Reading a Nanobody Interface on ApaG, One Mutation at a Time

The target is ApaG, annotated as a Co2+/Mg2+ efflux protein, from an unclassified Roseateles bacterium; the stretch used here may be one domain of it.

Target sequence: MANPQLKCSVLVQVLPEHTDAQQGVHAFSYQITIENIGDITAQVIGRHWHITDAQGTEQTVDGLALVGHQPLLAPGEKFQYSSWAQIATPQGSMHGRLLCVTEAAEVFYTEVPEFMLADSGALH

The binder is a nanobody, a single antibody domain that reaches its target mainly through three loops, CDR1, CDR2 and CDR3. Residues in both chains are numbered sequentially along the sequence shown, not by an antibody scheme.

Starting binder sequence: QVQLVESGGGLVQAGDSLRLSCAASGRTVSAFNIGWFRQALGKEREFVAVISGSGDLTYYTDSVKGRFTISRDNAKNTVYLQMNSLKPEDTAVYYCARLGLNFTAENLRASSVDYWGQGTQVTVSS

Computed backbone of the complex, before any changes:
Amino acid sequence: MANPQLKCSVLVQVLPEHTDAQQGVHAFSYQITIENIGDITAQVIGRHWHITDAQGTEQTVDGLALVGHQPLLAPGEKFQYSSWAQIATPQGSMHGRLLCVTEAAEVFYTEVPEFMLADSGALH
Amino acid sequence: QVQLVESGGGLVQAGDSLRLSCAASGRTVSAFNIGWFRQALGKEREFVAVISGSGDLTYYTDSVKGRFTISRDNAKNTVYLQMNSLKPEDTAVYYCARLGLNFTAENLRASSVDYWGQGTQVTVSS
């Protein structure tokens, strides 16, 4: 029996040259790495991101493709992309899910657990 | 308060180039992310390109990648959109825009905008 499973990992970096705390501008890059750790080929069709600042103001990203790509990942293959976000507070969070389909046409979701948009040095 | 004034639009033939300029003013203009949106007749305003305040980060809608380049000169408080290999489907009113505080580059829409310029018409004939 096929076992579809994708793993998402996230690297977040504060963008200090794009941050101006007096103006409420806090910018972060995020790099998403998606790896097929299952035993069946799967394609990422779309994604949903939920971004929240510390005041509870939220944004969503919902749609097909990952920045114009719908990667088809054989077992062990990876796809990586980067983007950036700006929030009104020095810290925030992001979570979401990926809409996926196997080569056997079975639809499944891959959850992306909540991760922080924060300067790691500032969390102390 | 921010004011955005576009220039450089016009009528050109397919394959031609144009450069749009957006002169921005305000007390902290260099901290602002500036984008270009466009609105073709009968359609909603759509995202074209964005550049961060420092100029280091850019993002483009898929239909213009490789043809359009956004840039800025912060000493002049001006953002440029260089449009090469223009197509009739690029015909639209182009708006310079200041983005609000909360956004992600993956989903830039008209609701992400704090201030709009008046727009400049670009018409590409076949």

The site on the target is built largely from strands. Tyr30, Trp49, Tyr81 and Trp84 give it an aromatic character, and Arg47 adds a positive charge. Glu17 and His18 come from a helix, while Val67, Gly68 and Ala88 lie in loops. The structures and effects described here are computed by a prediction model, not measured, and may not reflect real binding. In each step, a mutation is compared with the parent sequence, the best design so far.

Problem: Binder Thr104 lies in the middle of CDR3. If we swap in the T104N variant, is the binder expected to hold onto the target any differently?

Solution: Not really; the predicted hold is about the same, and the parent sequence stays unchanged. Thr104 hydrogen-bonds to target Tyr30 and to the backbone of Trp84, and packs against Ile51, Val61 and Ala85. Asn104 keeps the Tyr30 bond and much of the packing but loses the bond to Trp84. Both side chains are small and polar, which may be why little changes.

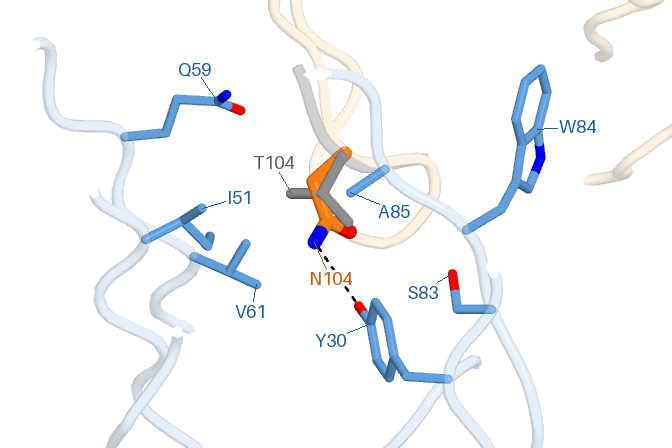
T104N in close-up, with the old side chain gray, the new one orange and target residues, including Tyr30, Ile51 and Trp84, blue. Only one of the repeated predictions is pictured each time, with dashes for its possible hydrogen bonds; the discussion ignores those that don't recur across predictions.

Problem: Binder Leu57 is a nonpolar residue in CDR2. What does L57R do to predicted affinity for the target?

Solution: It reduces it, so Leu57 stays. Leu57 packs against target His18 and Trp84. The model finds no dependable placement for Arg57, so its contacts cannot be read. A likely reason is that a charged side chain replaces a nonpolar one beside an aromatic surface.

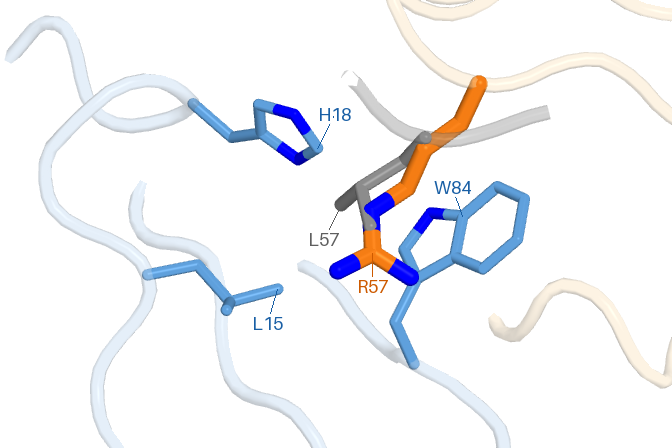
L57R in close-up, near target Leu15, His18 and Trp84.

Problem: Binder Asn107 sits toward the end of CDR3. What does N107G do to predicted binding?

Solution: It strengthens it by a large margin, and Gly107 joins the parent sequence. Asn107 packs on target Val61; Gly107, with no side chain, hardly reaches it. Nearby, the backbone of binder Glu106 gains a hydrogen bond to Ser83, but Ser52 loses its bond to His18, and Thr104 loses those to Tyr30 and the Trp84 backbone. This tally does not explain so large a gain.

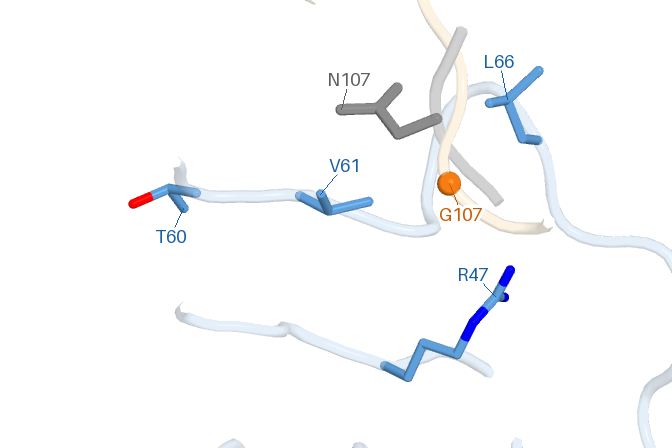
N107G in close-up, with target Arg47, Thr60, Val61 and Leu66.

Problem: T104N returns, now with Gly107 in the parent sequence. How should this variant be ranked against the parent in predicted binding?

Solution: Below it, so Thr104 remains. Thr104 now packs on target Ile51 and Ala85. Asn104 adds packing on Tyr30 and Val61, a hydrogen bond to Tyr30 and a backbone one to Gln59. Against that, binder Glu106 loses its backbone bond to Ser83. The contacts mostly point the other way, so the drop is not well explained.

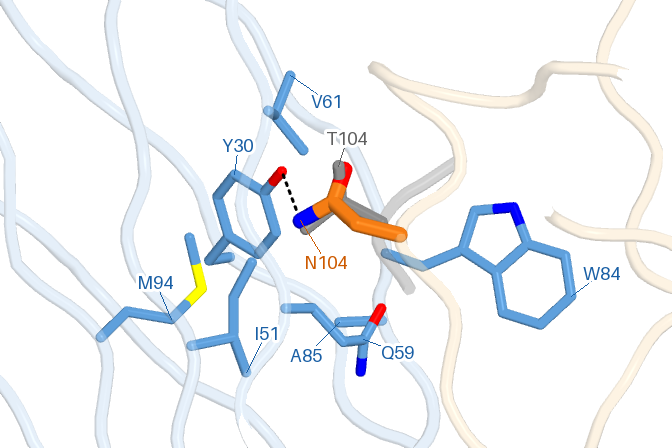
T104N in close-up in the Gly107 background, with target Tyr30, Gln59, Val61 and Ala85 among those drawn.

Problem: Binder Ala105 is a small nonpolar residue in CDR3. Consider A105G. Is it predicted to raise, lower or preserve binding?

Solution: It lowers it greatly, and Ala105 stays. Ala105 packs on target Trp84 and shares a backbone-to-backbone hydrogen bond with it. Gly105 has no clear modelled position, so neither contact can be counted on. Losing the small nonpolar side chain next to Trp84 may be part of the cost.

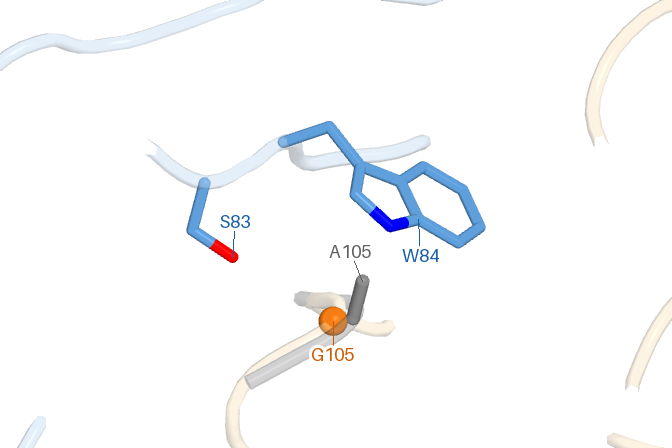
A105G in close-up, beside target Ser83 and Trp84.

Problem: Binder Arg109 is a positively charged residue late in CDR3. What is predicted to happen to binding if we go with R109Y?

Solution: Binding gets weaker, and Arg109 is kept. The Arg109 side chain hydrogen-bonds to the backbone of target Thr60; Tyr109 bonds to the backbone of Asp62 instead. Binder Asn102 and Thr104 gain bonds to Asp53 and Tyr30, while Glu106 loses its backbone bond to Ser83. Perhaps the new bonds do not make up for the lost charge and Thr60 contact.

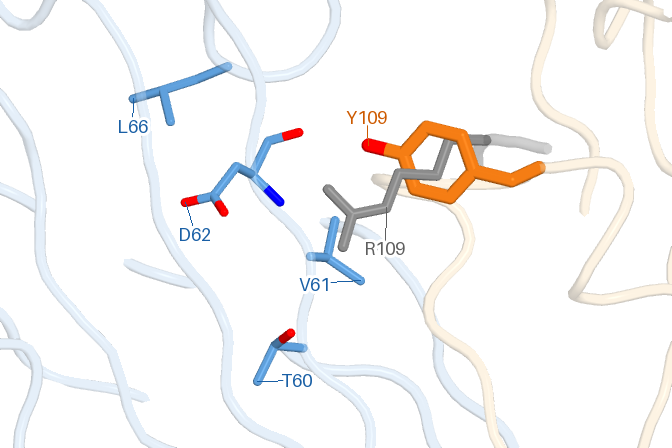
R109Y in close-up, with target Thr60, Val61, Asp62 and Leu66.

Problem: The same position is tried with a nonpolar residue. If we swap in the R109V variant, is the binder expected to hold on any differently?

Solution: Yes, it is expected to lose hold, and Arg109 stays again. Val109 makes no lasting contact with the target, so the bond to the Thr60 backbone goes. Asn102 gains a bond to Asp53, and Thr104 gains bonds to Tyr30 and the Trp84 backbone, yet the prediction still falls. As with Tyr109, the positive charge and the Thr60 contact are both missing, which may matter.

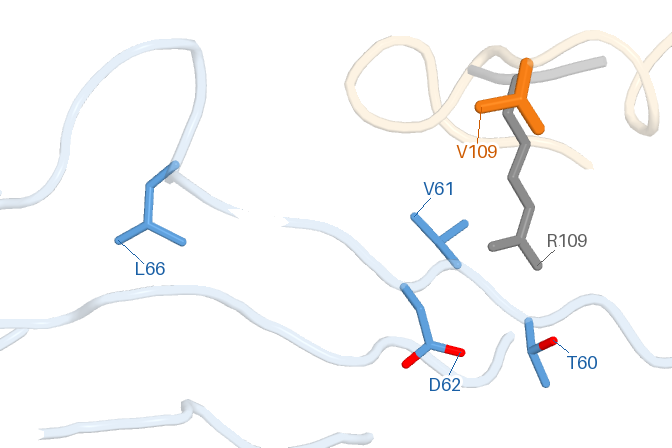
R109V in close-up, with target Thr60, Val61, Asp62 and Leu66.

Problem: Ala105 is revisited, this time with a small polar replacement. What does A105S do to predicted affinity for the target?

Solution: It reduces it, and Ala105 stays. Ser105 keeps the backbone pairing with target Trp84 and the packing on it, and its side chain adds hydrogen bonds to Ser83 and the Trp84 backbone. More contacts do not bring a better prediction here. One possible reason is that a polar group suits the place beside Trp84 less well than a nonpolar one.

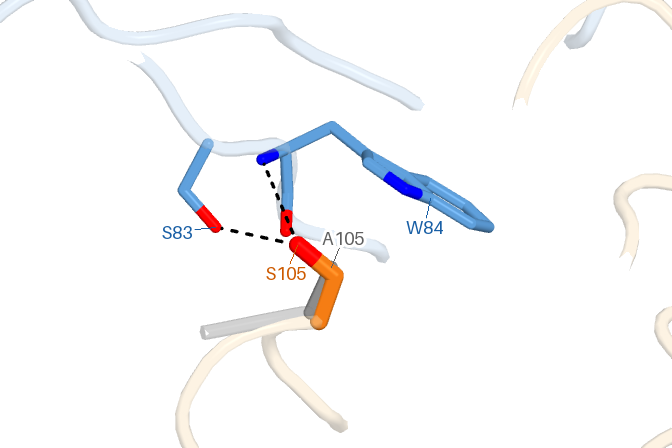
A105S in close-up, beside target Ser83 and Trp84.

Problem: Binder Phe103 is an aromatic residue in CDR3. What does F103R do to predicted binding?

Solution: It weakens it severely, and Phe103 stays. Phe103 packs on target Trp84 and Gln86 and pairs backbone to backbone with Gln86. Arg103 cannot be placed with any certainty. The mutation trades an aromatic ring for a charged chain where packing on Trp84 seems to count.

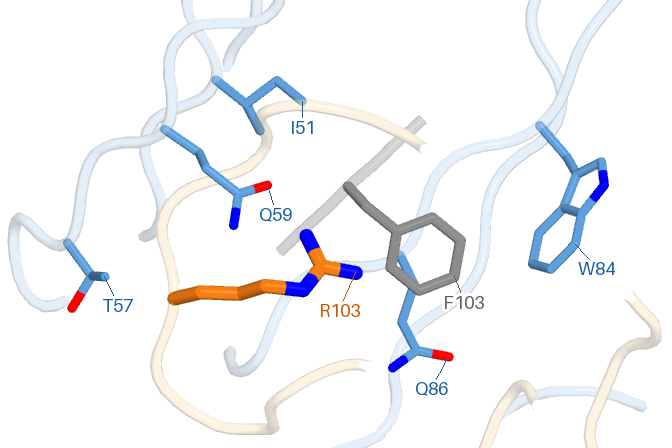
F103R in close-up, the variant laid onto the earlier design's pose, with target Trp84 and Gln86 among the residues drawn.

Problem: Position 104 now loses its side chain altogether. How should the T104G variant be ranked against the parent sequence in predicted binding?

Solution: Far below it, and Thr104 stays. Thr104 packs on target Ile51 and Ala85, and the model gives no trustworthy position for Gly104. Without a side chain, glycine cannot supply that packing, which probably contributes to the loss.

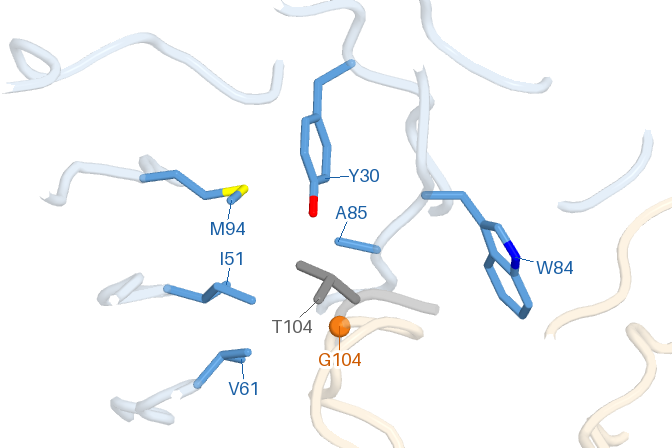
T104G in close-up, with target Ile51, Trp84 and Ala85 among the residues drawn.

Problem: Binder Leu101 is a nonpolar residue early in CDR3. Consider L101E. Is it predicted to raise, lower or preserve binding?

Solution: It lowers it, and Leu101 stays. Both Leu101 and Glu101 pack on target Ala88. Glu101 also gains a backbone hydrogen bond to Gln86, and binder Asn102 gains one to Asp53. The contacts look no poorer, so the cost may lie in putting a negative charge where a nonpolar side chain sits.

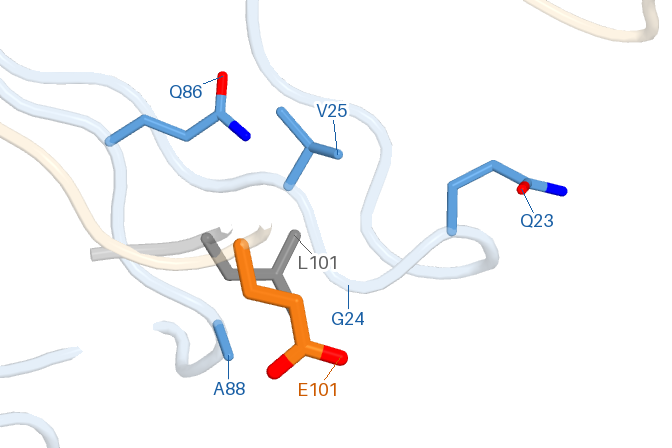
L101E in close-up, with target Val25, Gln86 and Ala88 among the residues drawn.

Problem: Binder Ser111 lies near the end of CDR3. What is predicted to happen to binding if we go with S111R?

Solution: Nothing much; it is roughly unchanged, and Ser111 stays. Neither side chain makes a stable contact with the target. Binder Asp62 gains a hydrogen bond to the backbone of Gly68, without visible benefit. A position away from the target would be expected to matter little.

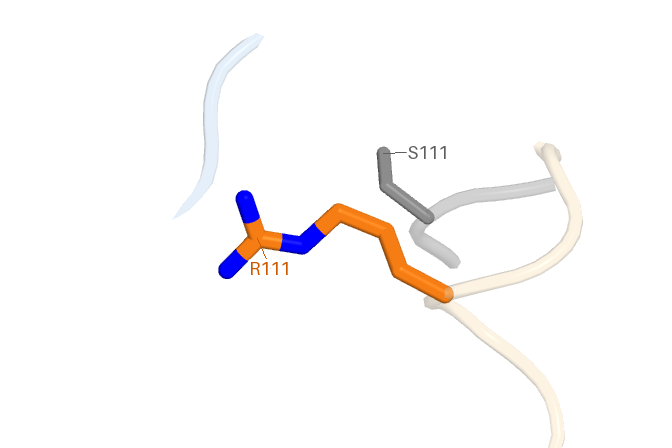
S111R in close-up, with no target residue close enough to be drawn.

Problem: Binder Asn33 is a polar residue in CDR1. If we swap in the N33A variant, is the binder expected to hold onto the target any differently?

Solution: Yes, it is expected to hold on far better, and Ala33 joins Gly107 in the parent sequence. Asn33 hydrogen-bonds to target Gln86, while Ala33 has only slight contact there. Elsewhere, binder Thr28 gains a bond to Gln23 and Leu57 packs on Leu15. A smaller, nonpolar side chain may suit this spot, though the contacts alone do not account for the size of the gain.

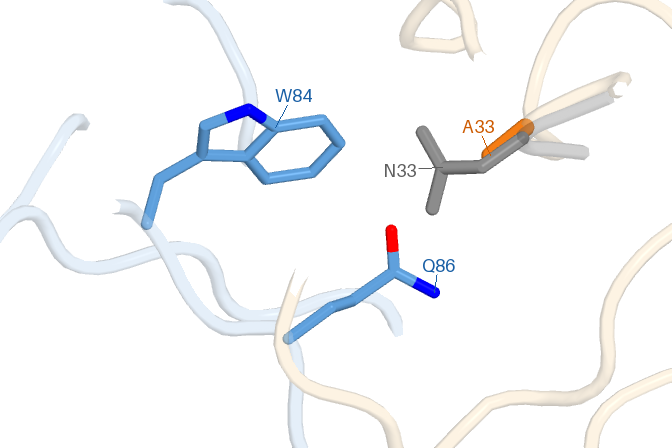
N33A in close-up, with target Trp84 and Gln86.

Problem: Binder Ala31 is also in CDR1. What does A31S do to predicted affinity for the target?

Solution: It leaves it about the same, and Ala31 stays. Ala31 packs on target Gln23. Ser31 keeps that, packs on Asp20 as well and hydrogen-bonds to it. Binder Asp56 now comes close to Glu17, and since both are negative, this may offset some of the benefit.

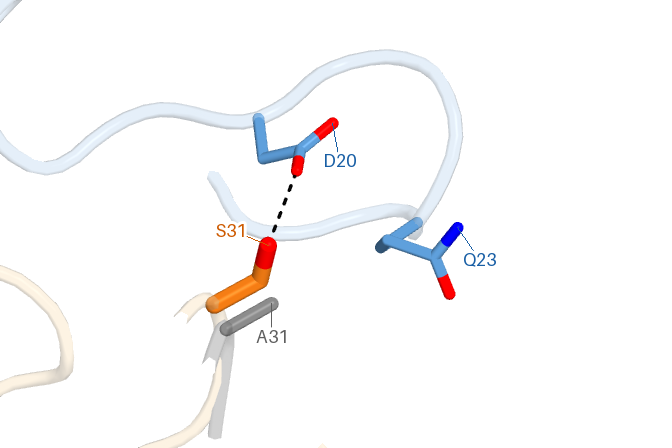
A31S in close-up, with target Asp20 and Gln23.

Problem: Binder Ser54 sits in CDR2. What does S54T do to predicted binding?

Solution: Nothing notable; it holds steady, and Ser54 stays. Both side chains hydrogen-bond to target His18, and Thr54 also packs on it. The two residues are alike in polarity and close in size, which fits the small effect.

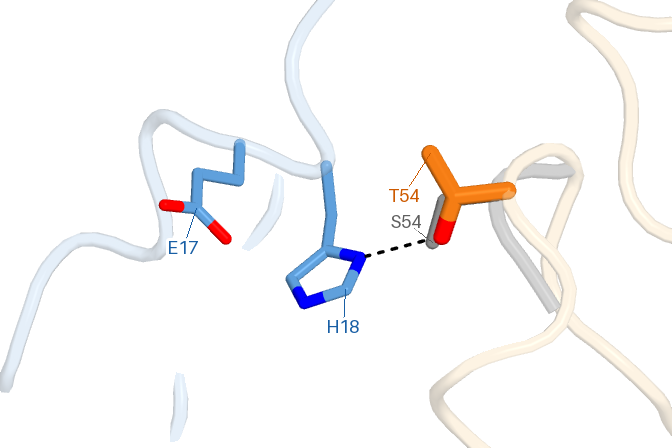
S54T in close-up, with target Glu17 and His18.

Problem: Binder Glu106 is a negatively charged residue in CDR3. How should the E106Y variant be ranked against the parent sequence in predicted binding?

Solution: Far below it, and Glu106 stays. Glu106 forms a salt bridge with target Arg47, hydrogen-bonds to Tyr30 and Tyr81, and packs on both. Tyr106 turns to other neighbours, packing on Arg47, Ala65, Leu66 and Val67 and bonding to the backbones of Leu64 and Gly68. Tyrosine carries no negative charge to pair with Arg47, a likely part of the loss.

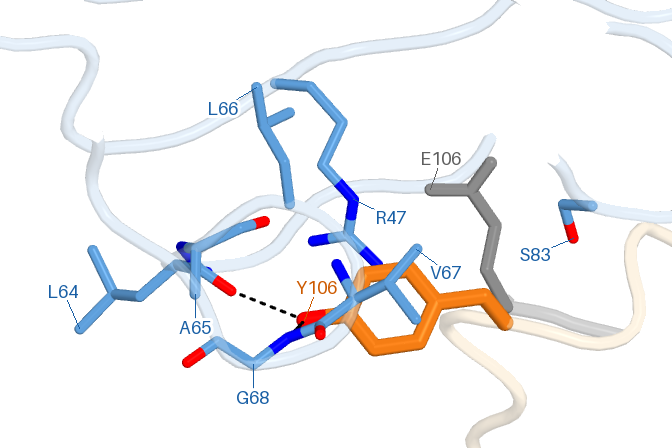
E106Y in close-up, with target Arg47, Leu66, Val67 and Gly68 among the residues drawn.

Problem: Leu101 is tested again, with a smaller nonpolar residue. Consider L101A. Is it predicted to raise, lower or preserve binding?

Solution: It lowers it, and Leu101 stays. Ala101 keeps the backbone bond to target Gln86 and the packing on Ala88, but loses the backbone pairing with Ile87. Binder Thr28 also loses its bond to Gln23. Alanine's smaller nonpolar surface may add to the cost.

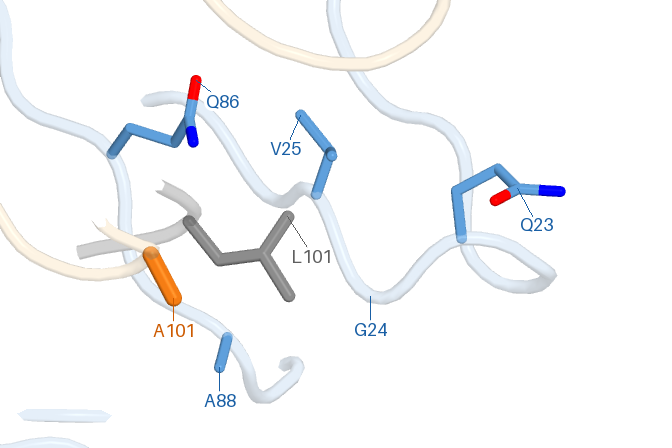
L101A in close-up, with target Val25, Gln86 and Ala88 among the residues drawn.

Problem: T104N comes up once more, now with both Gly107 and Ala33 in the parent sequence. What is predicted to happen to binding?

Solution: It improves, and Asn104 is carried forward. Asn104 keeps Thr104's packing on target Ile51, Val61 and Ala85 and its backbone bond to Gln59, and adds a hydrogen bond to Tyr30. Binder Val50 now packs on Trp84, though Leu57 loses Leu15. The extra polar contact with Tyr30 may help, but Asn104 also makes it in the two earlier backgrounds without any gain, so the surroundings seem to matter.

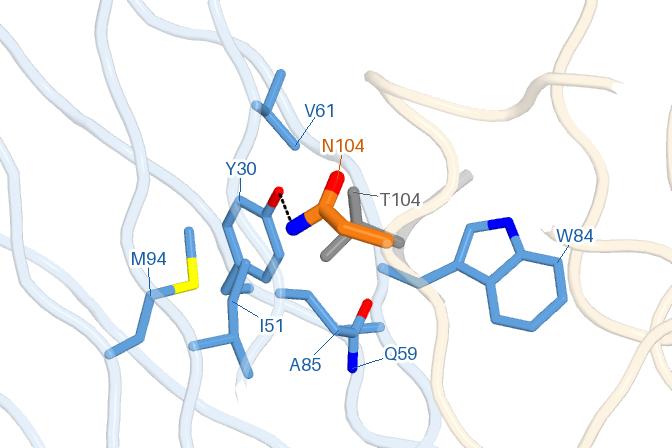
T104N in close-up in the Ala33 and Gly107 background, with target Tyr30, Ile51, Gln59 and Val61 among those drawn.

The best design overall therefore carries N107G, N33A and T104N, and it is predicted to bind far better than the starting sequence.

Final binder sequence: QVQLVESGGGLVQAGDSLRLSCAASGRTVSAFAIGWFRQALGKEREFVAVISGSGDLTYYTDSVKGRFTISRDNAKNTVYLQMNSLKPEDTAVYYCARLGLNFNAEGLRASSVDYWGQGTQVTVSS

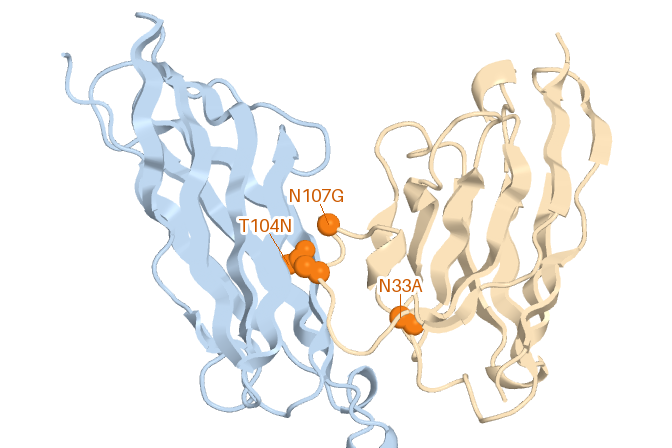
The whole final complex, with the target pale blue, the binder pale orange and the side chains that differ from the start shown as orange spheres.

What does this target want from a binder? The predictions favor a CDR3 that carries most of the interface. Position 103 favors an aromatic residue against Trp84 and Gln86, and 105 favors alanine over both glycine and serine. Position 106 favors a negative charge facing Arg47, and 101 favors leucine over glutamate or alanine. Arginine does better at 109 than tyrosine or valine. Position 104 needs a side chain: glycine fares badly, while the choice between threonine and asparagine depends on the rest of the binder. Glycine at 107 and alanine at 33 are favored, for reasons the contacts leave partly open. In CDR2, position 57 favors leucine over arginine near His18 and Trp84. The changes tried at 31, 54 and 111 matter little. What to avoid is a charged residue in place of a nonpolar one at 57, 101 or 103, and the assumption that more contacts always mean a better predicted binder.